How can a binder grip a largely helical surface where acidic and basic side chains sit side by side, with hydrophobic groups scattered among them? A charge that suits one residue may repel its neighbor. This is the problem that a DUF3795 domain-containing protein poses for a 117-residue nanobody.

The target sequence is: MNKKSPIKPILIAYCGMNCAICFGYLRKKNKCPGCRSRKNISKPNSCYKCKIVVCSKRNTNGYKFCFSCGRHCLRLKQLDKRYRTKYNMSMLENLADIKRLGIKKFVKNEIKRWTCKKCGGTICVHKKYCYSCGK

The starting nanobody is: EVQLVESGGGLVQPGGSLRLSCVGSGRGLSRYRMGWYRQAPGQEPEFLARIRFNGFTDYADSVKGRFTISRDLAKSTVYLQMDYLKPEDTAVYYCNAEDVYEGSNAWGQGTQVTVSS

Predicted complex (target, then binder):
Amino acid sequence: MNKKSPIKPILIAYCGMNCAICFGYLRKKNKCPGCRSRKNISKPNSCYKCKIVVCSKRNTNGYKFCFSCGRHCLRLKQLDKRYRTKYNMSMLENLADIKRLGIKKFVKNEIKRWTCKKCGGTICVHKKYCYSCGK
Amino acid sequence: EVQLVESGGGLVQPGGSLRLSCVGSGRGLSRYRMGWYRQAPGQEPEFLARIRFNGFTDYADSVKGRFTISRDLAKSTVYLQMDYLKPEDTAVYYCNAEDVYEGSNAWGQGTQVTVSS
């Protein structure tokens, strides 16, 4: 049993995505290192070239999260709509909570939300089940 | 835009319970994340509880274990169940609907909760 959650502040992406519940991070082979990692090896091509990760405004200003930009760009809105529709999860909602609560409290809440009650493993947002026990 | 009306406030003895309701009109609540706040005179508004788009709930530490947020989307209603009420819970309670996509908020006019012996 995995007694320690993989959900950590460094795995919460600029856009509000929790990389620790992403299939790319949870899979056994070719594991994505998270969006904040400078290692591009093992990132899916779509994540390597993600406009939010490579955003010059965010990088130049040192913003830790997109809520510091002050507006929701088209890419962020499109990403949020896809996740709300397909995966029942919202990046914009995460960003709002991180801004209000801070990253440490947000991570505590994400651990409660995404830890399997049955086995203590991590529920995958893309598969809707726990990657350790399959349910 | 969505319009919100709170109800269910009143006078209750310490240790008692109340259930607040917030009815939305104008638009259904499924597009919003719903929350409860309170404000005592001379104080800043205090976050209490939120139900996220996907149904996950968050609570302020001051009310965790005593308050429960829930919703009935078919009735366009969000609820706050308040148990083990204390004099410190005396305040005007506000319902909030946040559309994080549009960046807009709607607020109700509030309902008074008074906890006293």

All structures here are predicted, and the binding outcomes are computed from their interfaces, not measured. Residues are numbered sequentially along each chain, not by an antibody scheme. Each trial mutates the parent, the best binder so far, and is compared with it.

Q: Binder D58, in CDR2, forms a salt bridge with target R113 and lies near target D97. What does D58→E do?

A: It is predicted to weaken binding, so the parent stays. The variant cannot be placed reliably on the target. Since the charge is unchanged, the extra length may be the difficulty.

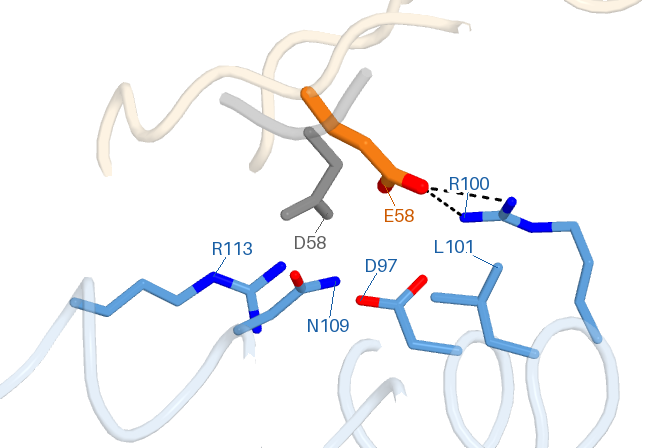
D58→E is shown with the old side chain gray, the new one orange, and target residues including D97 and R113 blue. In every panel, a dashed line is a polar contact in that particular model; the discussion ignores those that don't recur across predictions.

Q: In CDR2, F53 rests against target R84 and makes a backbone hydrogen bond to target E93, while Y101 in CDR3 touches target K77 and L92. What follows from F53→A with Y101→F?

A: The pair is expected to reduce affinity and is dropped. The binding geometry is uncertain, and either the lost ring or the lost hydroxyl could be responsible.

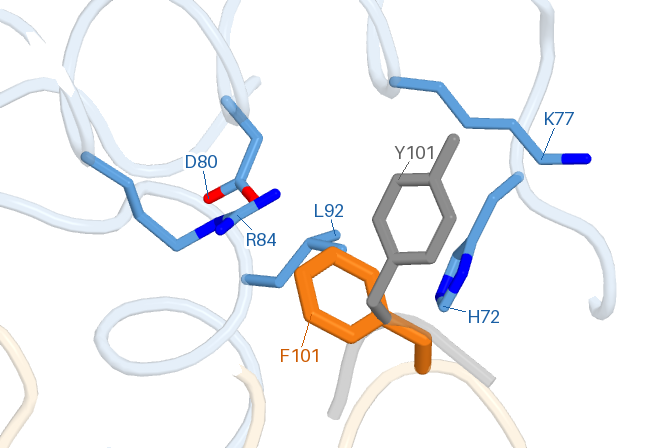
Y101→F appears with target K77, D80, R84 and L92.

Q: Neither L29 in CDR1 nor Y59 in CDR2 touches the target consistently. How does L29→F with Y59→S fare?

A: The combination is computed to be favorable and becomes the parent. Neither new side chain makes a lasting contact, so the contacts do not explain the gain.

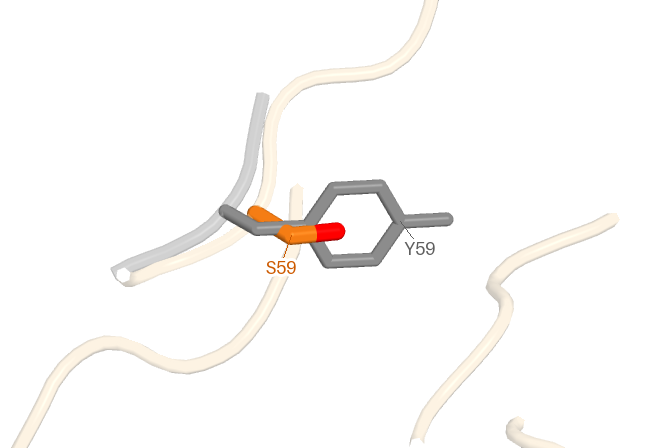
Y59→S is shown with no target residue near enough to draw.

Q: R52, in CDR2, forms salt bridges with target E93 and D97, hydrogen-bonds to target N94, and lies against target E93 and the like-charged R113. Binder Y101 touches target K77 and L92. What about R52→D with Y101→R?

A: Predicted binding is about the same, and the parent is kept. Binder R101 retains the tyrosine's partners. Binder D52 pairs with target R113 but sits near the acidic E93 and D97, and binder D58 loses its own bridge. These gains and losses may cancel.

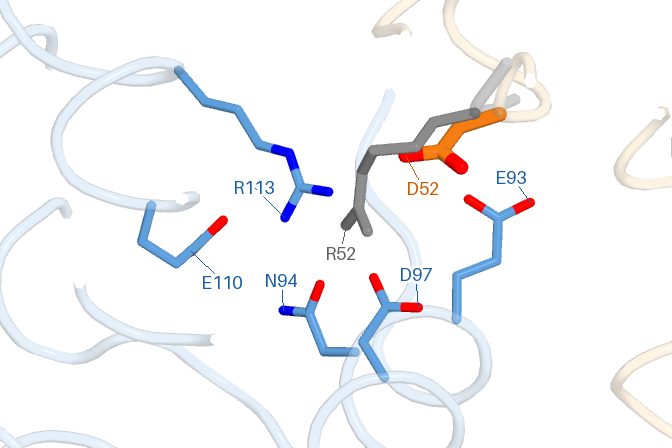
R52→D appears with target E93, N94, D97 and R113.

Q: R31 in CDR1 grazes target R84, and N54 in CDR2 rests on target N88. What happens with R31→I and N54→Y?

A: Affinity is expected to fall sharply, and both are discarded. No dependable model of the complex emerges. Tyrosine may be too bulky beside the target loop carrying N88, though its effect is not isolated.

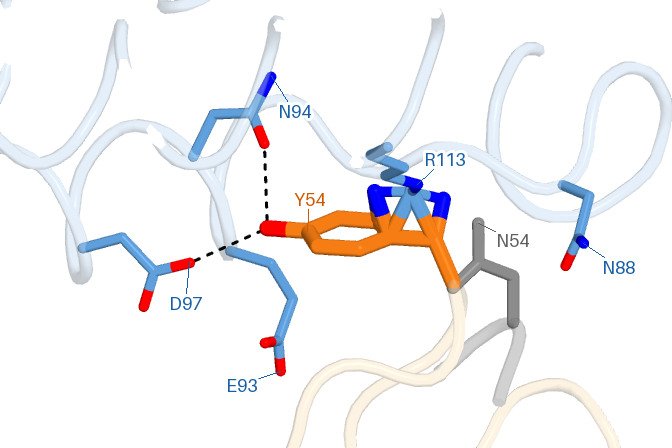
N54→Y is drawn with target N88, E93 and N94.

Q: Binder N54 touches target N88, and F56, also in CDR2, lies against target R113 and W114. What do N54→R and F56→V bring?

A: They are computed to be strongly unfavorable, leaving the parent in place. The new contacts are uncertain. Valine plausibly covers less of the target than a ring does, and arginine adds charge near basic residues.

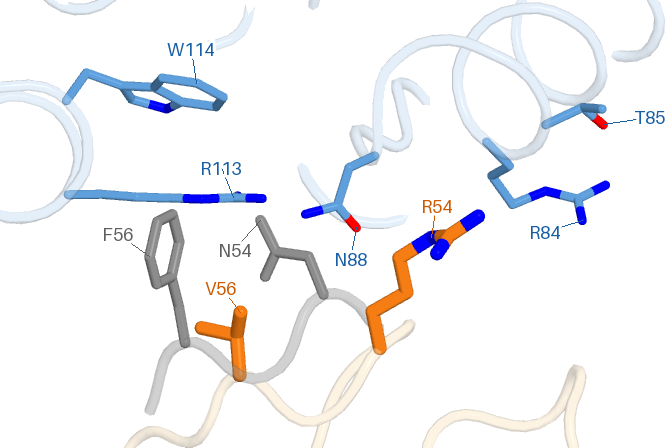
N54→R and F56→V appear with target R84, N88, R113 and W114.

Q: Binder R52 bridges target E93 and D97, and V100 in CDR3 touches target L92. How does R52→E with V100→F compare?

A: This pair is predicted to weaken binding and is not kept. Binder F100 reaches target L92, E93 and A96, while binder E52 pairs with target R113. Repulsion from target E93 and D97 may contribute, but aspartate faces that too without a net loss, so glutamate's length or the new ring may matter.

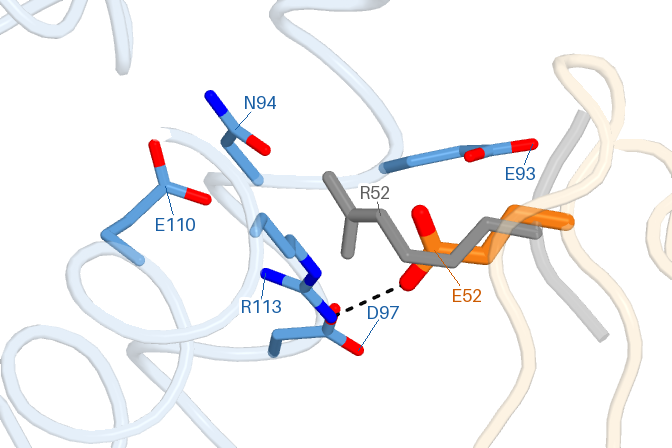
R52→E is shown with target E93, D97 and R113.

Q: Binder R31 brushes target R84, and binder F53 sits against target R84, S90 and E93. What comes of R31→F with F53→L?

A: A large loss of affinity is expected, and the parent stands. The variant has no well-defined placement. Leucine may be a poor substitute for a flat ring, although the mutation at binder position 31 could also be costly.

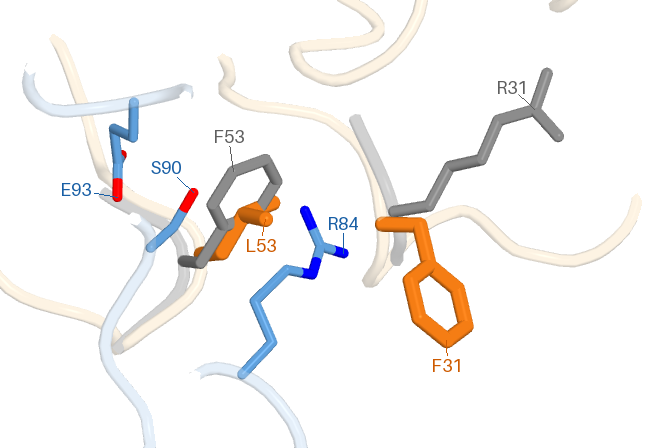
F53→L and R31→F, laid onto the earlier design's pose, appear with target R84, S90 and E93.

Q: Binder R52 engages target E93, N94 and D97, while binder F56 covers target R113 and W114. What is the effect of R52→Y with F56→V?

A: Binding is predicted to weaken greatly, so neither is retained. Without a trustworthy bound structure, one can only suspect that losing both charge pairing and aromatic packing deprives CDR2 of its grip.

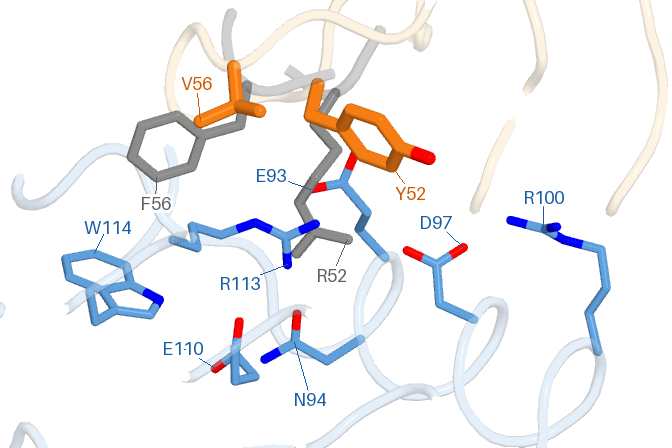
R52→Y and F56→V are drawn with target E93, D97, R113 and W114.

Q: Binder F53 meets target R84, S90 and E93, and binder F56 meets target R113 and W114. What about F53→K with F56→Q?

A: The result is computed to be highly unfavorable and is set aside. The docking is unresolved. Flexible polar chains probably pack less well than rings against the target's arginines and tryptophan.

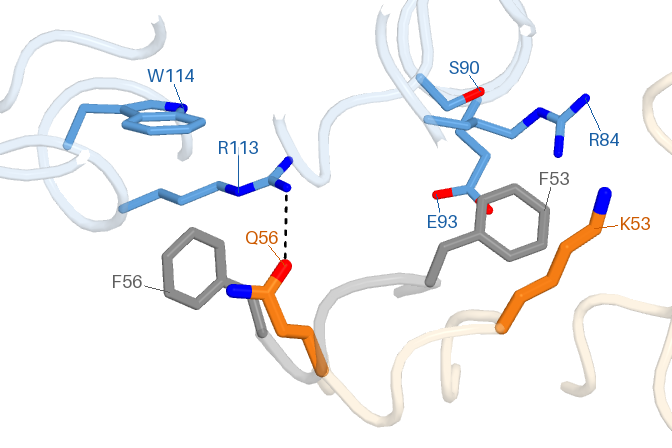
F53→K and F56→Q appear with target R84, E93, R113 and W114.

Q: Binder F53 contacts target R84, S90 and E93, whereas N105 in CDR3 has no regular partner. How do F53→Y and N105→D fare?

A: They are expected to reduce affinity, and the parent remains. Binder D105 gains a salt bridge to target R100, but binder Y53 misses target S90, and binder R52 loses its bonds to target N94 and D97. The new bridge seems not to repay that disruption.

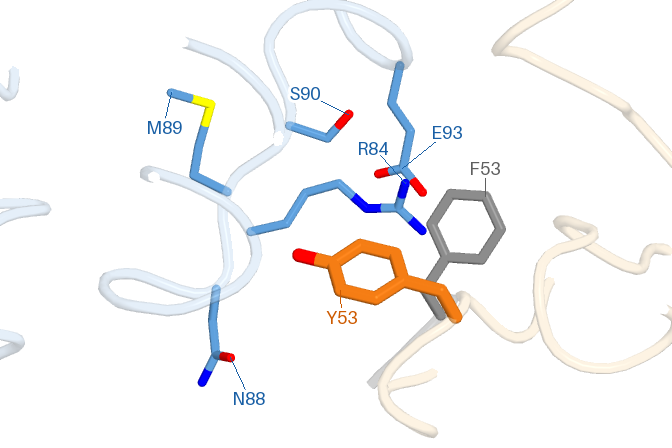
F53→Y, with the old binder laid onto the new pose, appears with target R84, S90 and E93.

Q: With binder F53 against target R84, S90 and E93, and binder Y101 against target K77 and L92, what does F53→Y with Y101→I do?

A: It is predicted to weaken binding and is dropped. No reliable contacts can be assigned. Both trials containing F53→Y lose ground, which hints that the hydroxyl is unwelcome without proving it.

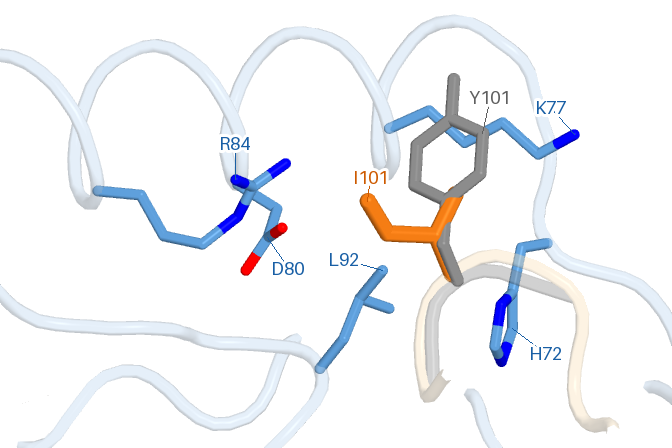
Y101→I is shown with target K77, D80, R84 and L92.

Q: Binder Y101 leans on target K77 and L92. What does Y101→R do alone?

A: Expected affinity hardly moves, and the parent is retained. The arginine touches only target L92. Binder F53 gains target N88 and M89 as neighbors, perhaps offsetting the lost bridge between binder R52 and target E93.

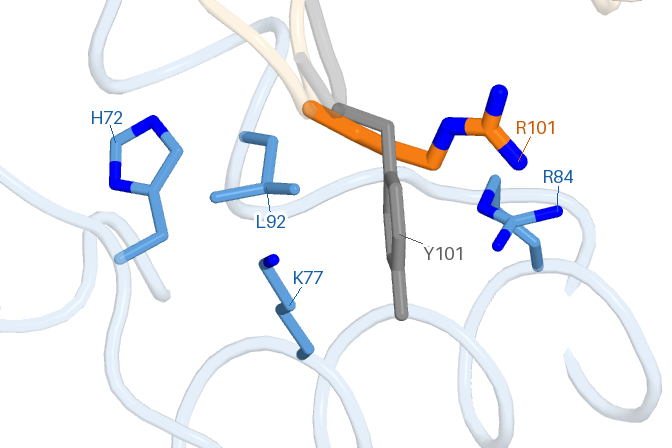
Y101→R appears with target H72, K77, R84 and L92.

Q: Binder R52 pairs with target E93 and D97, and binder Y101 contacts target K77 and L92. What follows from R52→F with Y101→I?

A: The pair is computed to be very unfavorable and is rejected. Its bound arrangement is unclear. Both aromatic replacements of binder R52 accompany large losses, suggesting that this polar site suits rings poorly, though neither is tested alone.

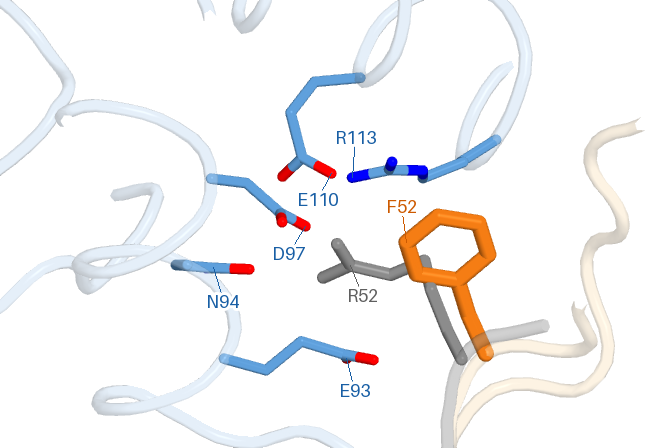
R52→F is drawn with target E93, N94, D97 and R113.

Q: R33, in CDR1, lies against target E93, forms salt bridges with it and target D97, and sits near target R100. What does R33→L do?

A: It is predicted to strengthen binding greatly and becomes the parent. Leucine still touches target E93, binder R52 now packs against target N94, and binder F53 extends to target N88 and M89. Relief of repulsion from target R100, together with closer CDR2 packing, likely outweighs the lost salt bridges.

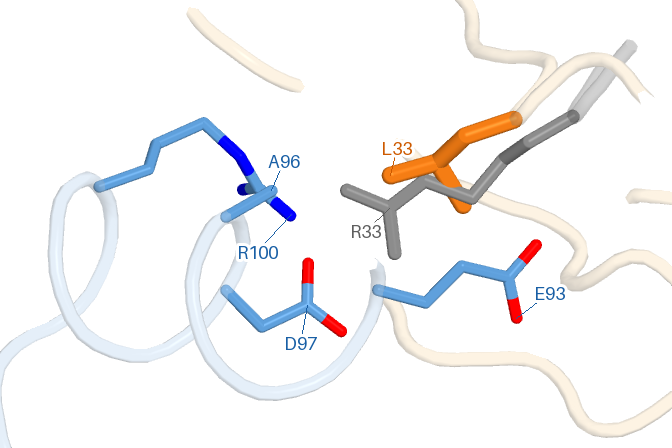
R33→L appears with target E93, A96, D97 and R100.

Q: In this parent, binder Y101 touches target K77, R84 and L92 and hydrogen-bonds to target D80 and R84. How does Y101→R fare here?

A: Computed binding is essentially unchanged, so the tyrosine stays. Arginine gives up the hydrogen bonds but lies against target L92 and the like-charged K77. Packing may matter more here than those bonds.

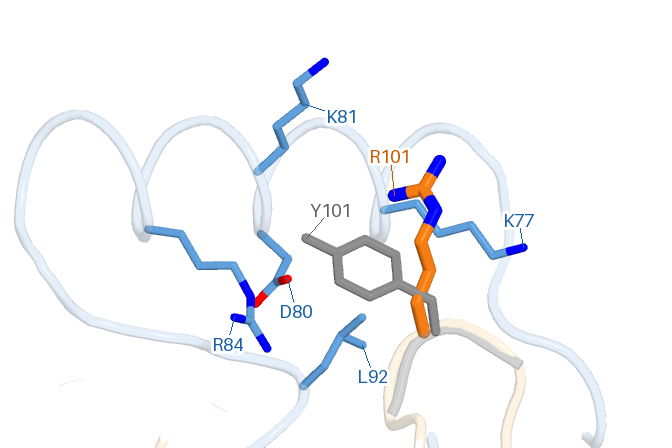
Y101→R is shown with target K77, D80, R84 and L92.

Q: Y32 in CDR1 only skims target E93, as S59 in CDR2 does target K105. What happens with Y32→I and S59→T?

A: They are expected to reduce affinity and are not carried forward. Binder I32 still skims target E93, and binder T59 has no steady partner. Binder Y101 loses its hydrogen bond to target R84, so the effect may be indirect.

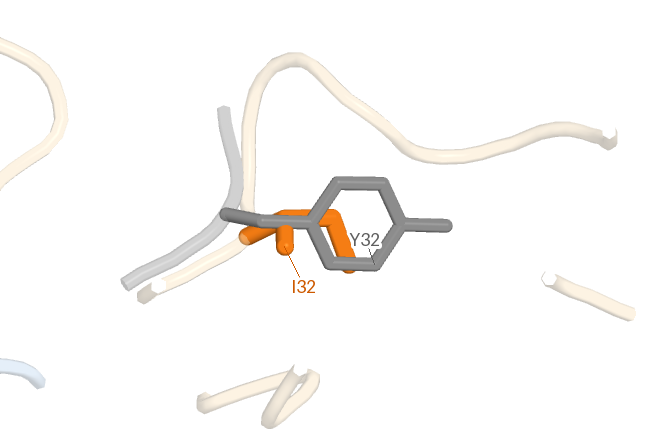
Y32→I is shown with no target residue close enough to draw.

Q: Binder L33 rests on target E93, while binder Y101 contacts target K77, D80, R84 and L92. What comes of L33→I with Y101→R?

A: Together they are expected to enhance affinity, and both are kept. Binder I33 stays on target E93, binder R101 touches target L92, and binder N54 gains packing against target N88, although binder R50 and D58 lose salt bridges. Because Y101→R alone is neutral in the same parent, isoleucine's shape probably supplies the gain, by itself or in concert with the arginine.

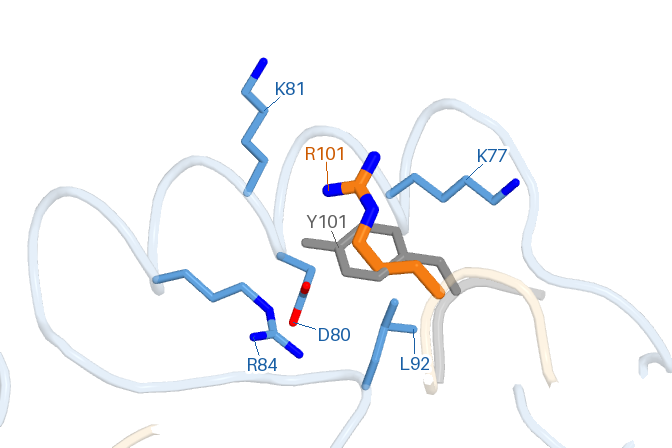
Y101→R appears with target K77, D80, K81, R84 and L92.

The best design carries L29→F, R33→I, Y59→S and Y101→R. Its interface is modelled with confidence, and it is predicted to bind far more strongly than the starting nanobody.

Its sequence is: EVQLVESGGGLVQPGGSLRLSCVGSGRGFSRYIMGWYRQAPGQEPEFLARIRFNGFTDSADSVKGRFTISRDLAKSTVYLQMDYLKPEDTAVYYCNAEDVREGSNAWGQGTQVTVSS

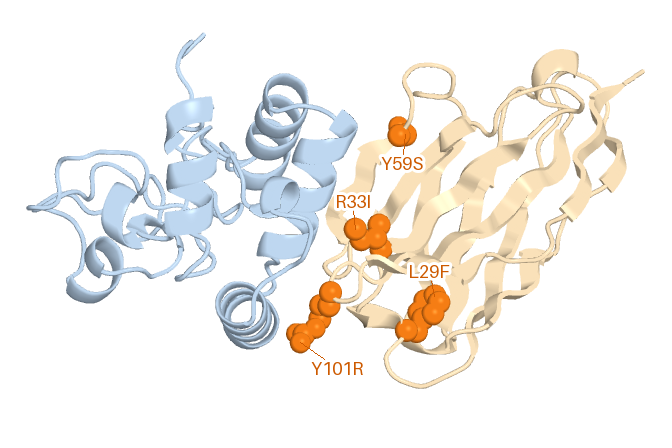
The final complex shows the target in pale blue and the binder in pale orange, with side chains that differ from the start as orange spheres.

Against this target, the predictions favor an interface centered on CDR2. Binder F53 lies across target R84, N88, M89, S90 and E93, binder F56 covers target R113 and W114, and the small, polar binder N54 hydrogen-bonds to the backbone of target N88. Every replacement of these residues accompanies a predicted loss, though always alongside another mutation. Binder R52 suits target E93, N94 and D97, with aspartate tolerated in one pairing.

The clearest single preference is for a branched, uncharged side chain at binder position 33, against target E93 and near target R100. In CDR3, V100 and either tyrosine or arginine at position 101 cover target L92. The predictions argue against arginine at binder position 33 and, less directly, against rings at 52, bulk at 54, glutamate at 58 and replacing the phenylalanines at 53 and 56. On this mixed surface, they favor close packing over a salt bridge that also brings like charges together.